Designing a minibinder against Sm D2, one mutant at a time

The target is small nuclear ribonucleoprotein Sm D2 from Oxymonadida, a member of the Sm family of spliceosomal proteins. The site spans several strands, with neighbouring loops and short helical stretches.

Target sequence: MQASGVSEEKVENKDDFTTGPLAVLYHSVKEHSQIFVHLRNNRKLLGRVKAFDRHMNLVMENVKEYWTEYPRKGKGLKRGKPVNKDRYHAKLFLRGDSVVVIVRNPHA

The starting 88-residue binder: DYLEFSEEELEELIEEFAEEVKDTDEDEEIQEAFQRLLRRLGLGSYDALPNPEFLRRYPERGADQLFNVLDELIEEAMEEEEEEEAHQ

Computed backbone of the complex, before any changes:
């Protein structure tokens, strides 16, 4: 139903998309900015979100994946220094159930 | 030990948050509860979104993973605050 010629007042602005649980993702997509995604396997992703849904399924681009390895696996004798690793992914689909927390990049 | 969160203290706060997640289906309420948790930890400037389905599905794993995330954010917040406050 549409009242002929009567527009519904902008009660439902874009504010609905900028508030609530999706605001972090909405801003990232709109601004082409990066976010951090903390994964349940203790890895972090830093990248740009291209698309998302309400279950936090993400399509990401230009993603840097960060993790730490502990070299004494297999040696068992001495704890070596942790080694920080990273890997680049040009495109990445991420299921929402892998996500622990999404943080808007607070880098200033 | 007042400034250092014990593992028990942080775990208790996370479990309290997780219980709110279980009792609430409204995403906005869950986000507000997480923001309250962040403020209690000194992370009120962070804009972050938790995954409540993960926490409900994996209560012990979720708490452990959230502990690691929050501990890291606390460290970052303290470093940022130190840089800004050092020029007062």

Every structure and outcome here is computed, and no binding has been measured. In the starting model, the binder's strand pairs with target residues V100 to R104, while its fourth helix lies across target H38 to K44. Substitutions are always in the binder, and each mutant is compared with its parent, the best design so far.

Does D47->L + Y58->L do anything to binding?

Result: Not really, it is predicted to be neutral, and the parent stays. Strand residue 47 loses its salt bridge and packing with target R104 but keeps their backbone hydrogen bond, so the charge pair seems dispensable. Loop residue 58 gives up only a glancing contact with target R40.

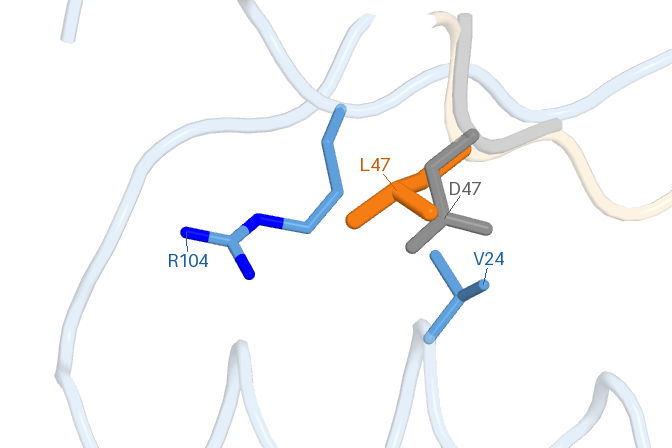
D47->L near target V24 and R104, with the old side chain gray, the new one orange and target residues blue. The close-ups each come from a single predicted structure, whose polar contacts are dashed; the description keeps to bonds found in a majority of the models.

Is Q65->Y a gain or a loss?

Result: Seemingly neither in the model, so it is set aside. On helix 4, tyrosine rests against target R40 and V100 as glutamine does, but drops the hydrogen bond to the R40 backbone. The larger ring may compensate.

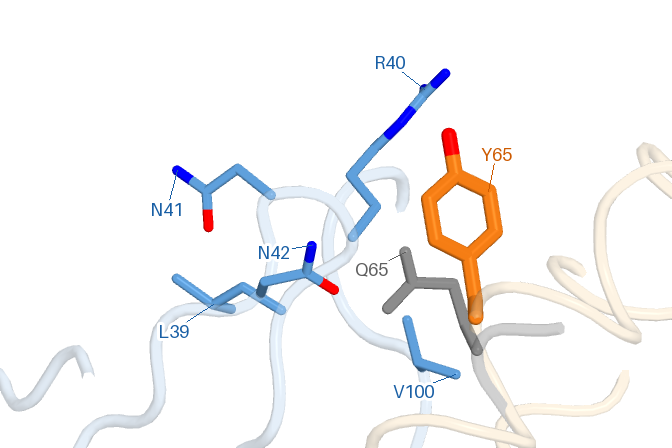
Q65->Y among target R40, N41, N42 and V100.

Does E72->D reduce the binder's hold?

Result: No, the predicted hold is about the same, and the parent stands. Both acids reach from helix 4 to form a salt bridge with target K44, so the shorter one appears sufficient.

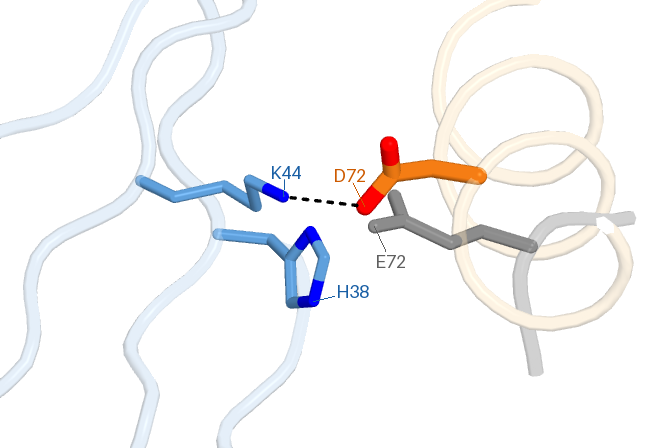
E72->D beside target H38 and K44.

Does R61->E + N68->F give better affinity than the parent?

Result: Yes, predicted affinity improves, and this becomes the parent. On helix 4, R61 has no stable partner, whereas glutamate forms a salt bridge with target R40. Binder Y58 also settles against that arginine. F68 trades a hydrogen bond to target N42 for a light touch. The new charge pair is the likelier cause, though the substitutions are not tested separately.

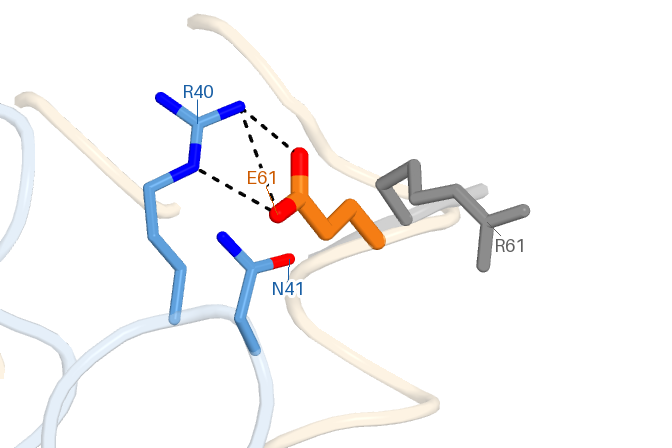
R61->E near target R40 and N41.

Does D71->S affect binding at all?

Result: Not really, it is computed to be neutral and is not kept. Neither side chain at this helix 4 position engages the target.

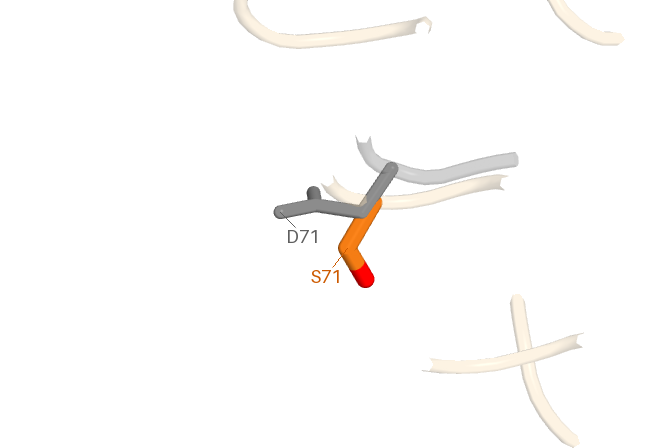
D71->S, with no target residue close enough to draw.

Would Y58->D count as a gain or a loss?

Result: A predicted loss, so tyrosine stays. Its ring lies against target R40 in this parent, while aspartate finds no lasting contact from the same loop. Placing an acid near an arginine evidently does not guarantee a salt bridge.

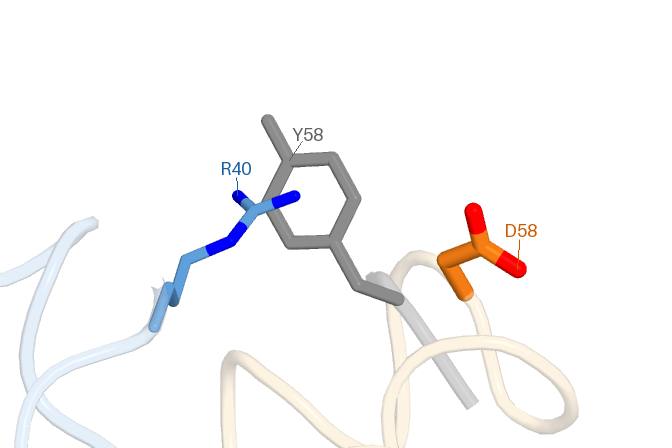
Y58->D near target R40.

Does A48->Y + P52->M loosen the hold on the target?

Result: Yes, the modelled hold is reduced, and both are dropped. On the strand, Y48 adds target V101 to alanine's contact with V103. On helix 3, P52 grazes target M56, whereas methionine leans on target P21. The added packing does not explain the decline.

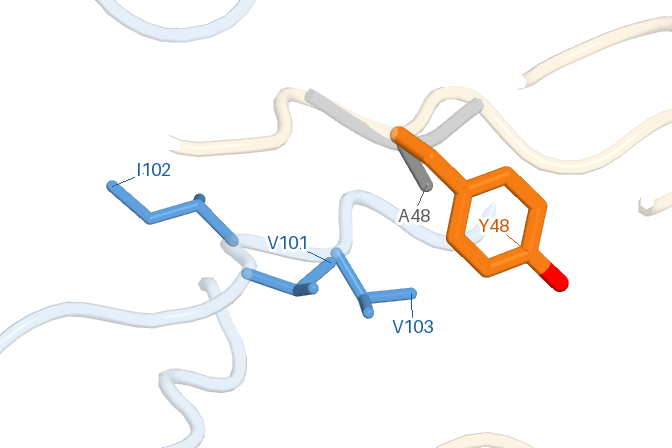
A48->Y beside target V101, I102 and V103.

Does F68->Q + V69->S improve on the parent's affinity?

Result: No, predicted affinity is poorer, and the parent stays. Residue 68 only brushes target N42 either way. Its helix 4 neighbour V69 covers target H38 and V101, while serine hydrogen-bonds to H38 and lets go of V101. Binder Y58 also leaves target R40. The lost packing plausibly outweighs the new polar bond.

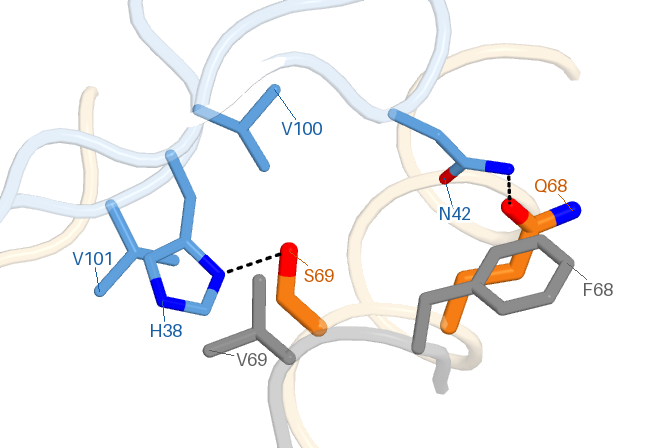
F68->Q + V69->S with target H38, N42, V100 and V101.

Does L49->D make any difference to binding?

Result: Yes, it is predicted to strengthen it, giving a new parent. This strand position loses leucine's packing against target L22 and M56, but still touches P21 and V24 and pairs with the I102 backbone. Aspartate adds hydrogen bonds to the backbone of target A23 and V24. These lie at the start of a helix, where free amide groups welcome a negative side chain, so the gain probably comes from capping that helix.

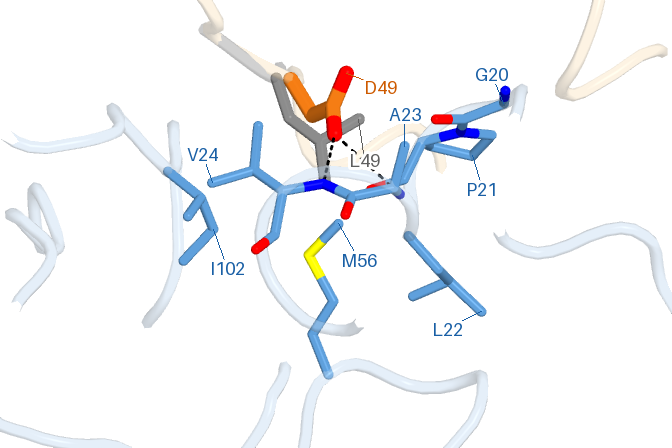
L49->D among target P21, L22, A23, V24, M56 and I102.

Is Q31->N + Y46->F + E72->D a gain or a loss?

Result: A gain in the model, and all three carry forward. On helix 2, N31 stays against target P21 but loses glutamine's hydrogen bond and packing with G20. Loop residue 46 goes from resting on target P106 to skimming V103. D72, neutral alone earlier, preserves the salt bridge to target K44. These contacts offer no clear reason for the improvement.

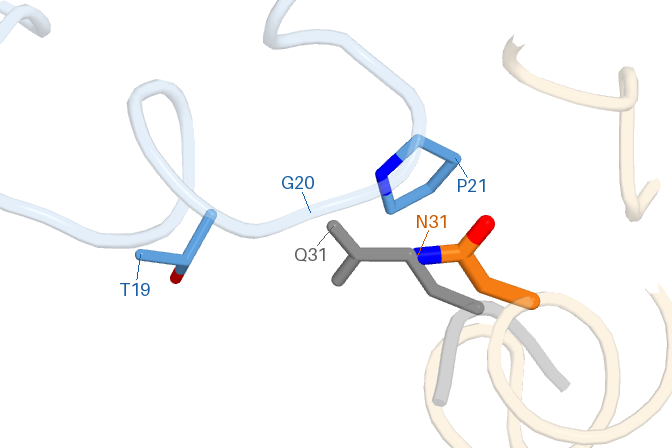
Q31->N near target T19, G20 and P21.

Does P50->D + L66->G + F68->Y reduce the hold?

Result: Yes, the predicted hold falls sharply, and the mutant is discarded. It has no reliable placement on the target, so its contacts cannot be read. In the parent, strand residue P50 and helix 4 residue L66 graze target V100 and V101, and F68 now rests on target N42. Glycine may destabilize the helix, or aspartate may sit poorly by the valines, but neither is tested alone.

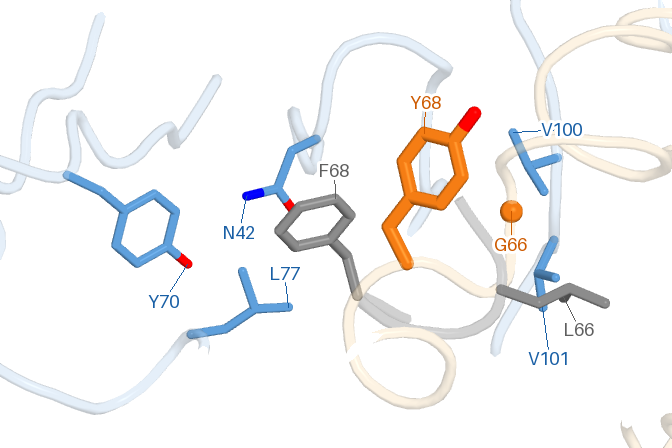
L66->G + F68->Y laid onto the parent's pose, with target N42, V100 and V101.

Does Q65->D + I74->L give better affinity?

Result: No, computed affinity is poorer, and neither helix 4 substitution is kept. D65 stays against target R40 but loses V100, and its hydrogen bond moves from the backbone of target N42 to that of N41. Binder N51 also loses its packing with target V100. Residue 74 has no stable contact either way, which points tentatively to the short aspartate.

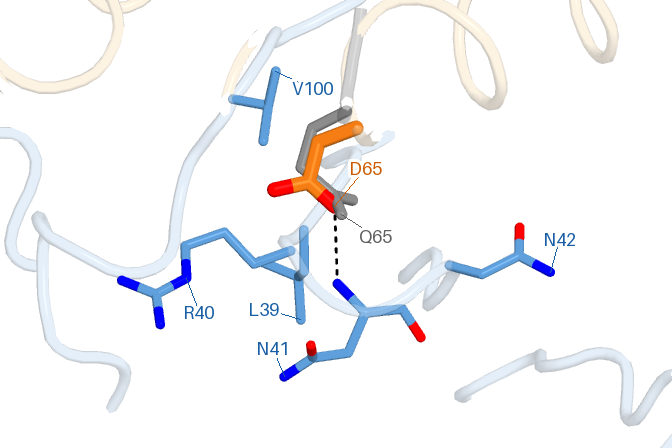
Q65->D among target R40, N41, N42 and V100.

Does Q35->R + Q65->D do anything to binding?

Result: Yes, it weakens predicted binding, so the parent stands. Residue 35, on helix 2, stays off the target. D65 again bonds to the target's N41 backbone and this time forms a salt bridge with R40, yet both it and binder N51 again lose packing with target V100. The repeat suggests that reach matters more than charge at position 65.

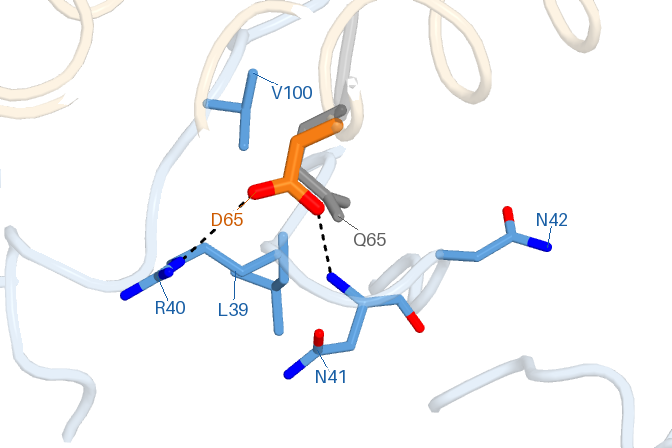
Q65->D with target L39, R40, N41, N42 and V100.

Is E61->R + F67->L a gain or a loss for binding?

Result: Seemingly a loss in the model, and it is not kept. Restoring arginine removes the salt bridge to target R40, while residue 67, also on helix 4, has no firm target contact before or after. This supports the value of an acid at 61, though L67 could contribute to the loss.

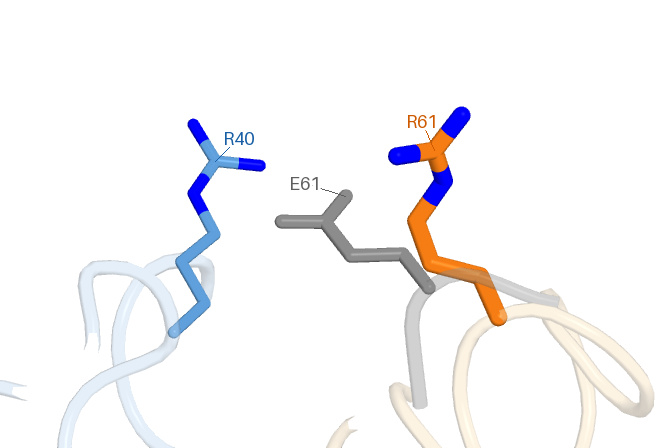
E61->R near target R40.

Does P50->V weaken the binder's grip?

Result: No, the predicted grip is much the same, and proline stays. Valine suits a strand and turns a faint contact with target V101 into fuller packing. Changes elsewhere may offset that, including binder Q65 losing its hydrogen bond to the target's N42 backbone.

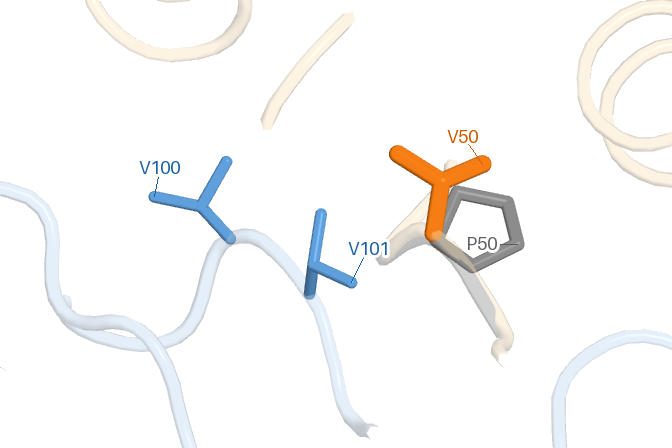
P50->V beside target V100 and V101.

Does N51->D raise affinity above the parent's?

Result: No, predicted affinity is far poorer, and asparagine stays. From the strand, N51 nestles against target M56, V99 and V100 and hydrogen-bonds to the backbone of G96 and V99. Aspartate retains only the packing and backbone pairing with V100, and the binder shifts. The likely reason is that asparagine's amide can donate hydrogen bonds to backbone carbonyls, which a carboxylate cannot.

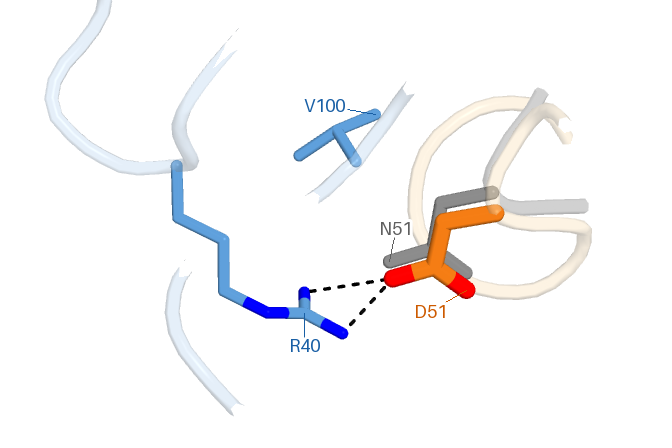
N51->D near target R40 and V100, with the old binder laid onto the new pose.

Does H87->N change binding at all?

Result: Not really, the prediction is neutral, and the parent remains. At the far end of helix 4, neither residue makes a lasting target contact.

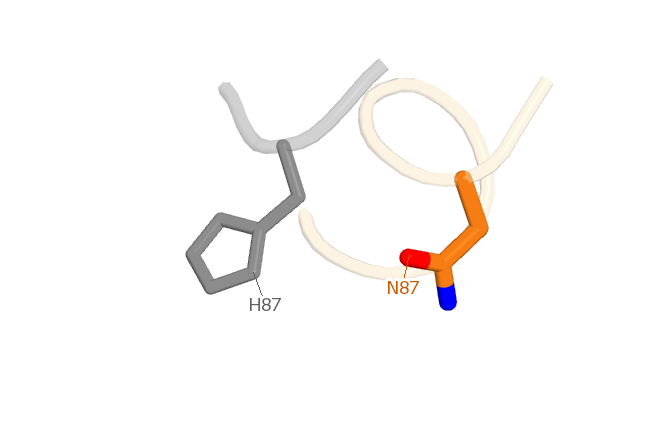
H87->N, with the old binder laid onto the new pose and no target residue close enough to draw.

Would E26->L + E53->W + F68->L be a gain or a loss?

Result: A predicted loss, so none is kept. On helix 3, tryptophan still lies against target H55 but lacks glutamate's hydrogen bond to it. L68 keeps the packing with target N42, although binder Q65 loses its bond to that residue's backbone. Loop residue 26 stays clear of the target. The missing hydrogen bonds may be responsible, but no single substitution can be blamed.

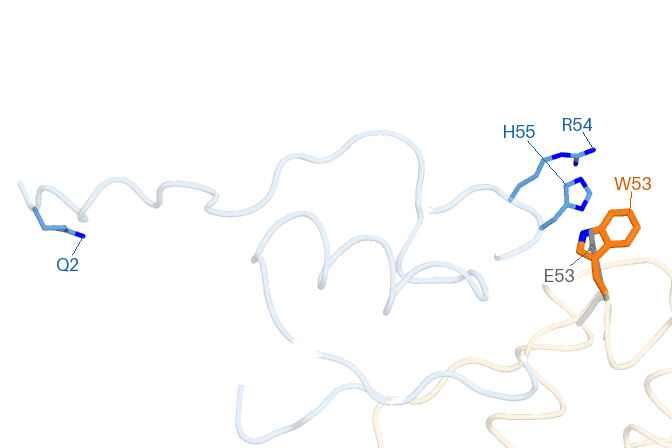
E53->W near target Q2, R54 and H55.

The best design overall carries Q31->N + Y46->F + L49->D + R61->E + N68->F + E72->D. It is predicted to bind far better than the start, with a confidently modelled interface.

Final sequence: DYLEFSEEELEELIEEFAEEVKDTDEDEEINEAFQRLLRRLGLGSFDADPNPEFLRRYPEEGADQLFFVLDDLIEEAMEEEEEEEAHQ

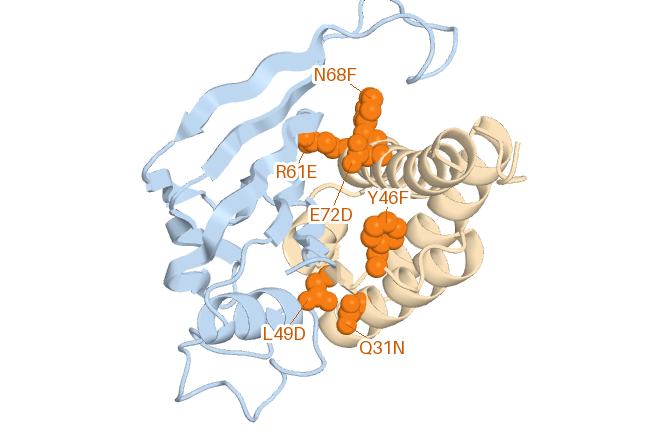
The final complex, with the target pale blue, the binder pale orange and side chains that differ from the start as orange spheres.

So what does Sm D2 want from a binder? The predictions favor a strand whose residues 47, 49 and 51 pair with the backbone of target R104, I102 and V100. Two of those side chains also bond to the target's backbone, with different needs: aspartate at 49 for the helix start at A23 and V24, and asparagine at 51 for G96 and V99.

Along helix 4, they favor an acid at 61 facing target R40, a side chain at 65 long enough to reach target V100, a nonpolar residue such as valine at 69 over target H38 and V101, and either acid at 72 for target K44. Glutamate at 53 appears to suit target H55. The preferences at 53, 61, 65 and 69 rest largely on combined substitutions and are less certain.

The models argue most clearly against aspartate at binder position 51, and also against it at 58 and probably 65. Glycine within helix 4 is suspect, and extra bulk at 48 and 52 together lowers predicted binding despite adding packing.